The surface that the binder covered was a stretch of helices and loops, with exposed hydrophobic side chains lying among charged and polar ones. It belonged to a helix-turn-helix DNA binding domain protein from an unclassified Caudoviricetes virus.

Target sequence: MKDTEKFVYRYLLKLAAPMKVSKYDTNCMALAAQFVAAFPGYAPDFADLLNTRTRLRIVLVKLAERGIIRSHWTRGYGAVEFWVE

The starting design was a 92-residue minibinder: SLPKEIVNNFIKNAKILRDYFSKQPNHPKKIEANEKIFGETLKEMLKVLEEAEEKGTISEEEAEEKLMKLWERSLDLLAEAMKKIKEEAEKQ

Modelled complex:
């Protein structure tokens, strides 16, 4: 697994609860902030933090598509929950 | 309600960003800009919330749309502010 994928997986394990992700993206911002603290070369500027937030949301989707994590889509709010079984 | 949840999440997001900026070069200016943009946006969001939940002049769905646009605008404003702060620092 790539460094981004390993970080996201460990983040979900540490969270110990489903991570809700929506278009409001508060949880992906928190994830991205922790990621750039661990890998400061990824986001020297604020625009890079926003890009990282988007990239890590895609990582969540791809890990779920590969069956590495679980996901559940909630239609009413356009939200997806992600977790490790 | 969903409109209240959106406003609460916006507040949480501003705190996440404050912590992020506190670890950056030129952090006093970046924190100041974040707090100014957050404060101005929150005032507008609270008016939308009042219209939806106290006055009933807009629907919950319309409030959600307005709140989301305000949130997105705040991120665009932050990006512009951070760019200007960086450019000014490089001239000095």
């Amino acid at each position: 697994m790539k460094d981004t994928e390993k970080f996201v997986y460990r983040y979900l394990l540490k969270l110990a609860a489903p991570m809700k992700v929506s278009k409001y993206d508060t949880n992906c911002m928190a994830l991205a902030a922790q990621f750039v603290a661990a890998f400061p070369g990824y986001a020297p500027d604020f625009a890079d933090l926003l890009n990282t937030r988007t990239r890590l949301r895609i990582v969540l989707v791809k890990l779920a598509e590969r069956g590495i994590i679980r996901s559940h889509w909630t239609r009413g709010y356009g939200a997806v929950e992600f977790w490790v079984e | 309600s969903l409109p209240k949840e959106i406003v609460n999440n916006f507040i949480k997001n501003a705190k996440i960003l404050r912590d992020y900026f506190s670890k950056q070069p030129n952090h006093p200016k970046k924190i100041e800009a974040n707090e100014k943009i957050f404060g101005e946006t929150l005032k507008e969001m609270l008016k939308v919330l009042e219209e939806a939940e106290e006055k009933g002049t807009i629907s919950e769905e319309e409030a959600e749309e307005k709140l989301m646009k305000l949130w997105e605008r705040s991120l665009d404003l932050l990006a512009e502010a951070m760019k200007k702060i960086k450019e000014e620092a490089e001239k000095q």

The binder met the target through its first and third helices. All structures here were computed, and every change in binding was predicted rather than measured.

The first mutant combined Y to W at position 20, in helix 1, with L to E at position 75, in helix 3. The predicted binding outcome, compared with the starting design, was a gain. Y20 had rested against the target's V36 and L49 and hydrogen-bonded to the backbone of D45, whereas the broader W20 lay against D45, F46 and L49. L75 had only grazed the target's F46 and R53, but E75 leaned on L50 and formed a salt bridge with R53. Glutamate suits such a spot, having a nonpolar stem and a charged tip. Either mutation could have supplied the gain, and both were carried forward.

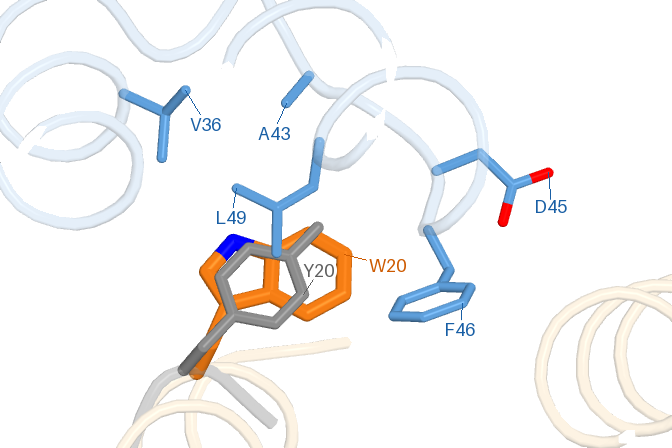
Y to W at position 20, with the old side chain in gray, the new one in orange, and target residues including V36, D45, F46 and L49 in blue. Throughout, dashed lines are the polar contacts of just the one model drawn; the text counts only contacts that most of the models share.

A mutant with N to L at position 9 and M to L at position 82 was predicted to bind far less tightly than the best design so far. N9, in helix 1, had touched the target's D25 and T26, and M82, in helix 3, had touched F46. The mutant could not be placed reliably on the target, so its contacts offered no explanation. Losing a polar group beside polar neighbors may have hurt, as may shortening the flexible methionine.

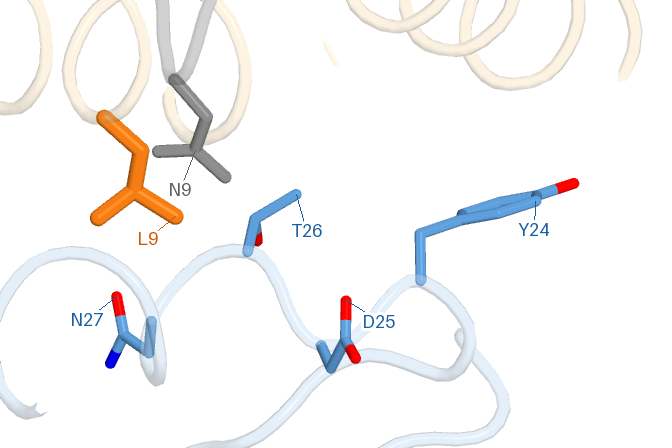
N to L at position 9, near the target's Y24, D25, T26 and N27.

As far as predicted binding went, I to L at position 16 with F to N at position 21 was highly detrimental. Both sites lay in helix 1. L16 kept the isoleucine's contacts with the target's M29 and A30, but N21 made no lasting contact where F21 had met the target's F46. Trading an aromatic ring for a small polar amide was the likelier cause.

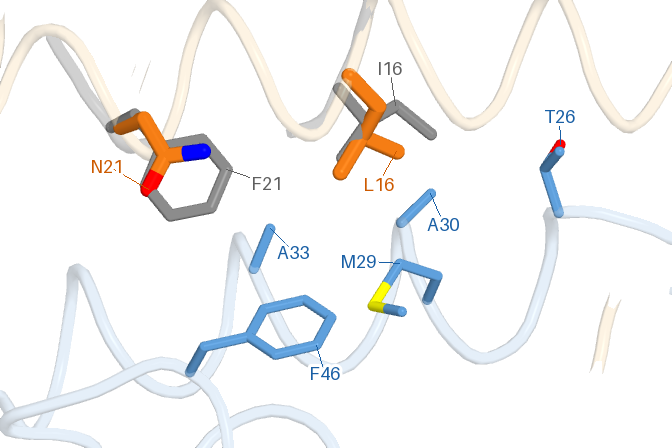
I to L at position 16 and F to N at position 21, with the target's M29, A30 and F46.

For W to L at position 71, the computed outcome against the best design so far was a loss. This helix 3 tryptophan had lain against the target's Y24, while the smaller leucine merely brushed T26. Elsewhere, the binder's N13 gained a hydrogen bond to the T26 backbone and a contact with M29, which apparently did not make up for the missing ring.

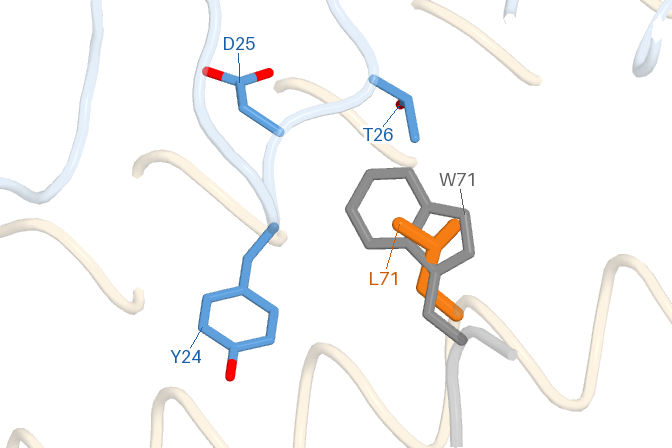
W to L at position 71, beside the target's Y24, D25 and T26.

The mutant carrying F to L at position 21 and E to D at position 75 was expected to bind much more weakly than the best design so far. Leucine, though hydrophobic, did not maintain the contact with the target's F46. Aspartate kept the negative charge but, being one carbon shorter, only skimmed F46, L50 and R53, and the salt bridge disappeared. Both mutations seemed to sacrifice reach, although their costs could not be separated.

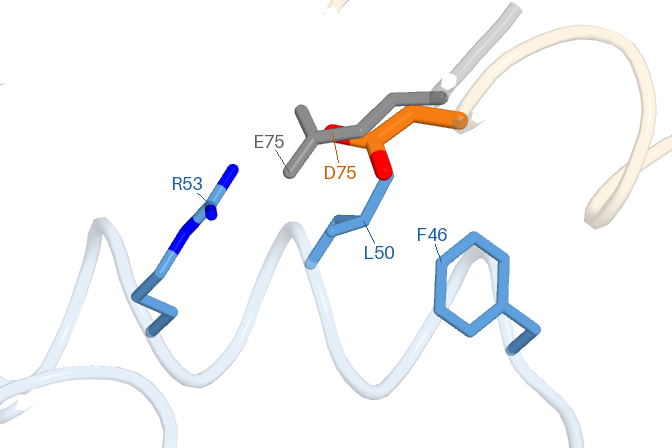
E to D at position 75, facing the target's F46, L50 and R53.

Pairing N to F at position 9 with W to L at position 71 was severely detrimental to predicted binding. No dependable bound arrangement emerged to show what became of the contacts of N9 with the target's D25 and T26, or of W71 with Y24. Since L71 alone had cost less, F9 probably added harm, perhaps because a bulky hydrophobic group fitted poorly beside those polar residues.

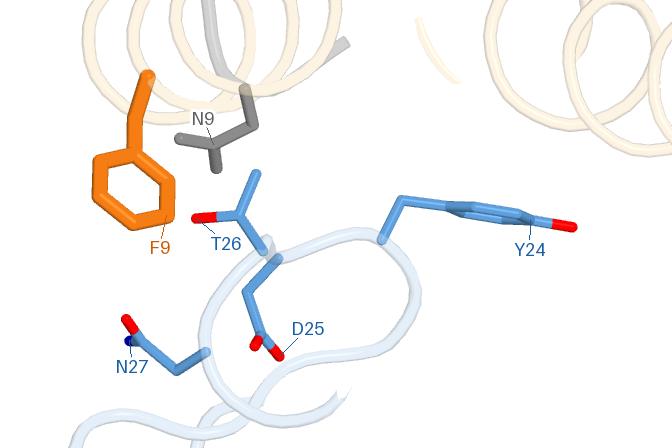
N to F at position 9, with the mutant laid onto the earlier design's pose near the target's Y24, D25, T26 and N27.

With M to E at position 68, in helix 3, the predicted outcome was a wash. Glutamate preserved the methionine's contacts with the target's K23 and Y24 and added a salt bridge to K23, while the binder's I16 lost touch with M29. An exposed charge pair often gains little over contact with water, which may explain the result. M68 stayed.

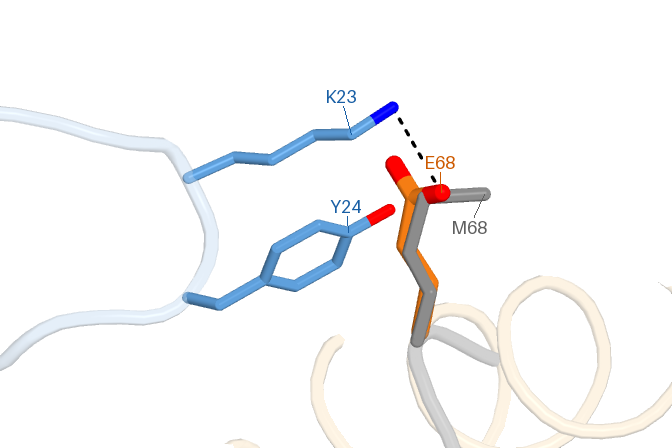
M to E at position 68, next to the target's K23 and Y24.

The mutant with A to V at position 79 was predicted to bind more tightly than the best design so far. Alanine at this helix 3 site had touched the target's F46, and valine reached both F46 and A47. Its extra methyl groups plausibly filled a small nonpolar gap. With no other mutation present, the credit belonged to V79, which was kept.

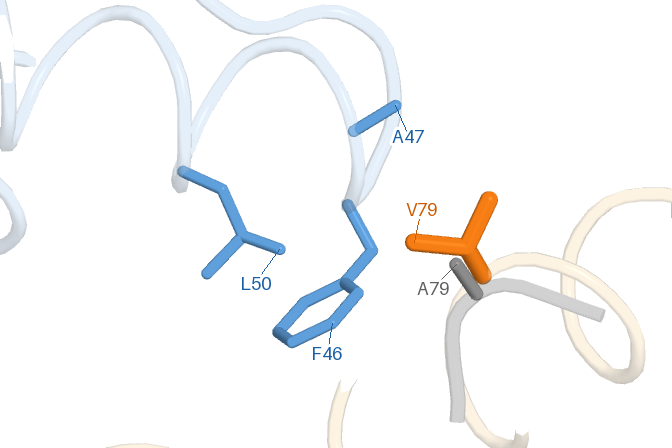
A to V at position 79, with the target's F46, A47 and L50.

In terms of modelled binding, K to P at position 15 with F to M at position 38 was neutral. Neither site, in helices 1 and 2 respectively, consistently touched the target before or after, though the binder's N9 lost a contact with the target's Y24. Proline tends to disrupt helices, so this result was no assurance about folding. Neither mutation was retained.

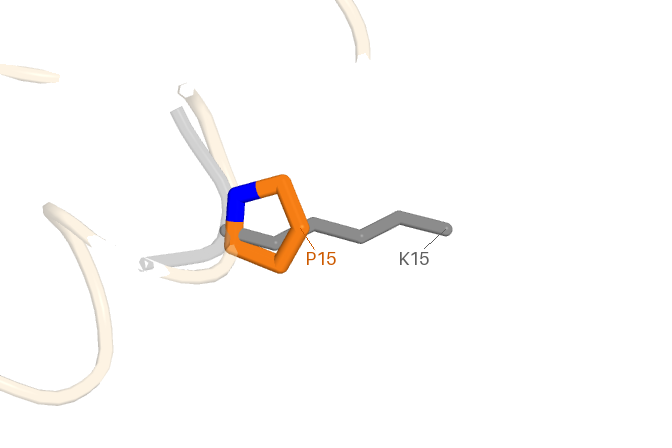
K to P at position 15, with no target residue close enough to be drawn.

For N to D at position 13 together with E to A at position 64, the computed result was a gain over the best design so far. N13, in helix 1, had rested against the target's T26, and D13 added a hydrogen bond to it, a natural role for a carboxylate beside threonine. In helix 3, E64 had contacted and hydrogen-bonded to the target's Y24, which A64 hardly reached. The binder's N9 also lost contact with Y24. The new bond may have outweighed these losses, but neither mutation was tested alone. Both were carried forward.

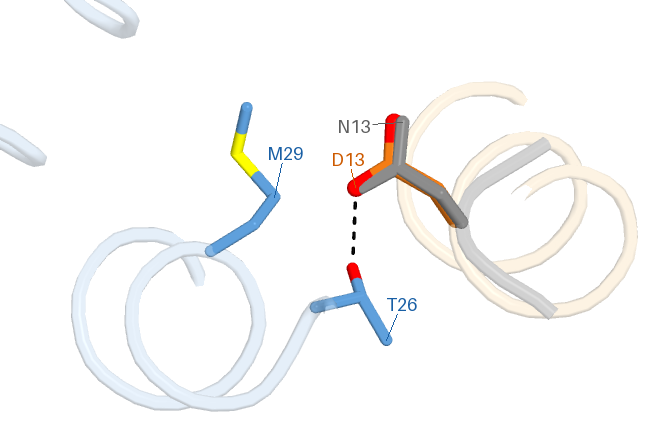
N to D at position 13, near the target's T26 and M29.

A mutant with M to W at position 68 and V to I at position 79 was expected to bind less tightly than the best design so far. W68 touched the target's K23 as well as Y24, and I79 added L50 to the valine's F46 and A47. The binder's N9 regained Y24, but its K12 lost contact with T26 and D13 lost its hydrogen bond there. The added bulk may have shifted the binder at the expense of those interactions.

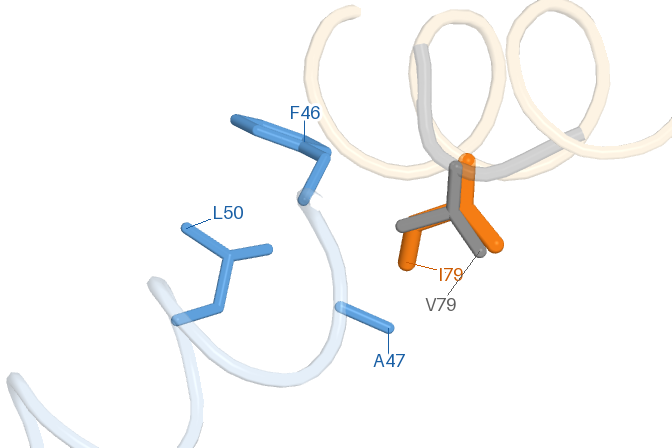
V to I at position 79, against the target's F46, A47 and L50.

For predicted binding, Q to K at position 24 with M to F at position 82 was detrimental. The binder's Q24, in a loop, had only skirted the target's A43 and P44, and lysine hydrogen-bonded to the backbone of both. F82 met the target's F46, as methionine had. These contacts did not explain the decline.

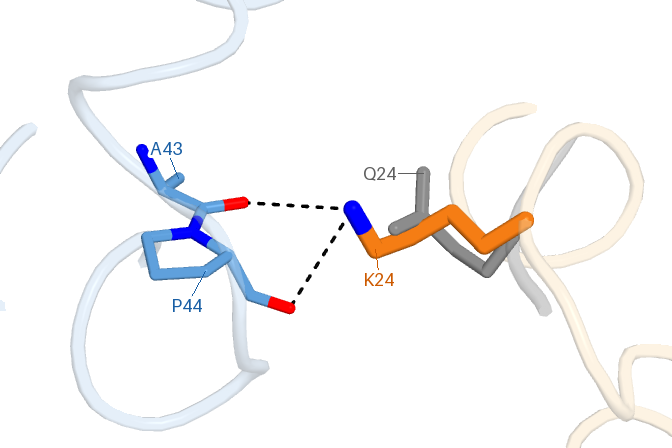
Q to K at binder position 24, beside the target's A43 and P44.

The modelled outcome for E to R at position 75 with L to A at position 78 was a loss relative to the best design so far. R75 still lay against the target's L50 but put a positive charge near R53, replacing attraction with likely repulsion. A78, in helix 3, still touched F46, though with less nonpolar surface than leucine offers. The binder's K12 also lost contact with T26. Either mutation could have contributed.

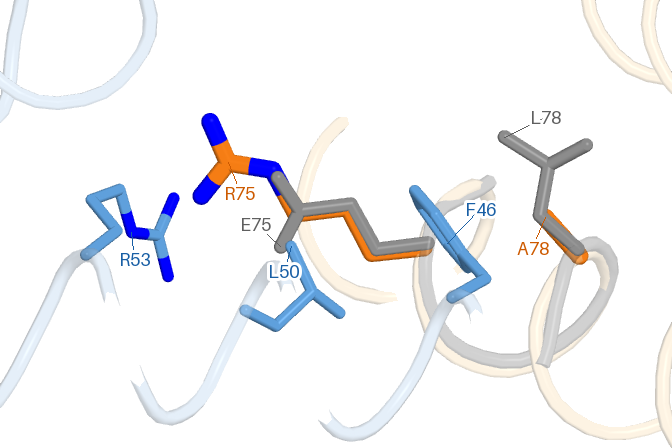
E to R at position 75 and L to A at position 78, with the target's F46, L50 and R53.

The mutant with F to Y at position 21 was predicted to bind far more weakly than the best design so far. Tyrosine adds only a hydroxyl, yet its contact with the target's F46 became marginal. New contacts from the binder's W20 to V36 and from E75 to F46 did not compensate. Together with the asparagine and leucine mutants, this suggested a snug site needing both the size and the nonpolar character of phenylalanine.

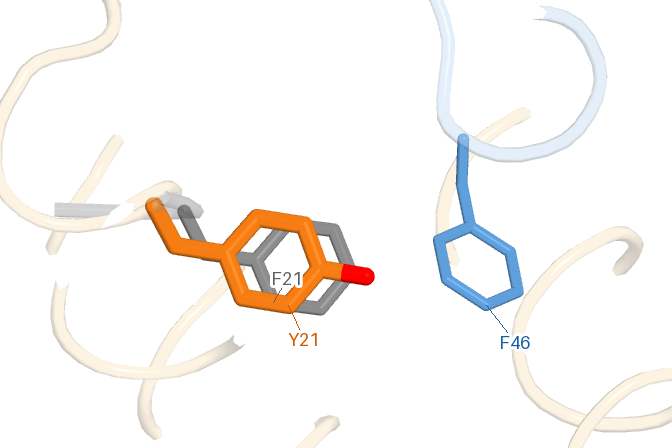
F to Y at position 21, beside the target's F46.

Where computed binding was concerned, D to I at position 13 with E to V at position 75 was strongly detrimental. I13 touched the target's T26 and M29 but could not form the aspartate's hydrogen bond. V75 lost the salt bridge to R53 and only brushed F46 and L50. The binder's W20 gained V36, while N9, K12 and L17 lost D25, T26 and M29, respectively. Hydrophobic groups seemed poor substitutes for this pair of polar anchors.

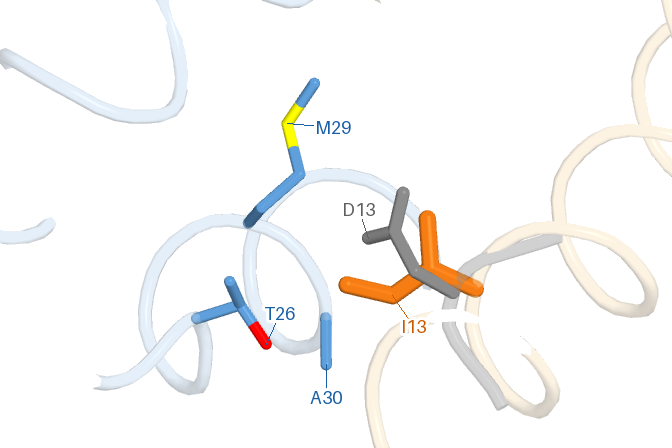
D to I at position 13, with the old binder laid onto the new pose near the target's T26, M29 and A30.

For L to M at position 17 with W to I at position 20, the predicted outcome was a large loss against the best design so far. M17, in helix 1, kept the target's F46 but gave up M29. I20 retained L49 and picked up A33, but lost the tryptophan's contacts with D45 and F46. Thinner coverage of this hydrophobic patch was a plausible cause, though neither mutation was isolated.

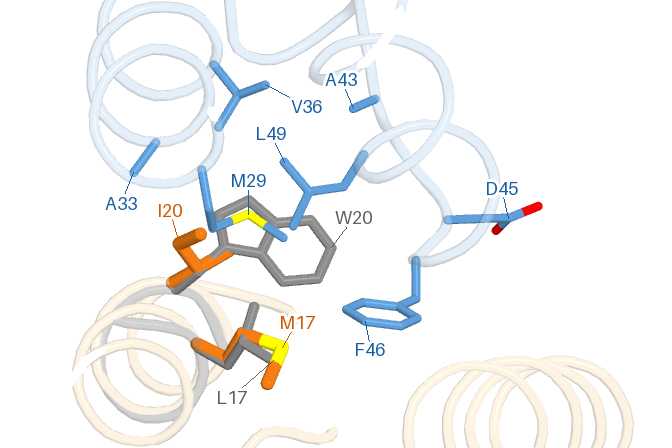
W to I at position 20 and L to M at position 17, with the target's M29, A33, D45, F46 and L49.

The best design overall carried D13, W20, A64, E75 and V79. It was predicted to bind far better than the starting design, and its interface was modelled with confidence.

Final sequence: SLPKEIVNNFIKDAKILRDWFSKQPNHPKKIEANEKIFGETLKEMLKVLEEAEEKGTISEEEAAEKLMKLWERSEDLLVEAMKKIKEEAEKQ

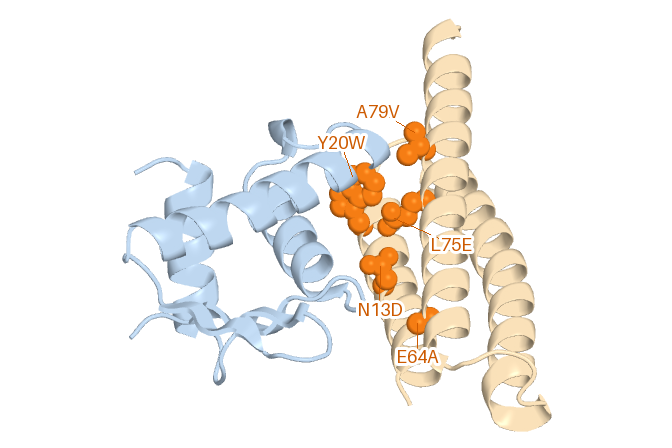
The whole final complex, with the target in pale blue, the binder in pale orange, and side chains that differ from the start as orange spheres.

The predictions favored a binder that surrounded the target's F46 with fitted hydrophobic side chains, here L17, W20, F21, L78, V79 and M82. The clearest preferences were phenylalanine at position 21 and valine over alanine at 79. The binder's L2, I6 and M68 covered the target's Y24, and tryptophan beat leucine at position 71, even though W71 was not among the final contacts.

Around that core, and on evidence from paired mutations, the predictions favored polar partners: asparagine at position 9 for the Y24 backbone, aspartate at 13 for T26, and glutamate at 75, long enough to cross L50 and reach R53. They argued against a hydroxyl or a smaller side chain at 21, hydrophobic replacements at 9 and 13, a short or positive residue at 75, and enlarging 68 and 79 together. Added contacts did not reliably improve predicted binding, especially when established ones were lost.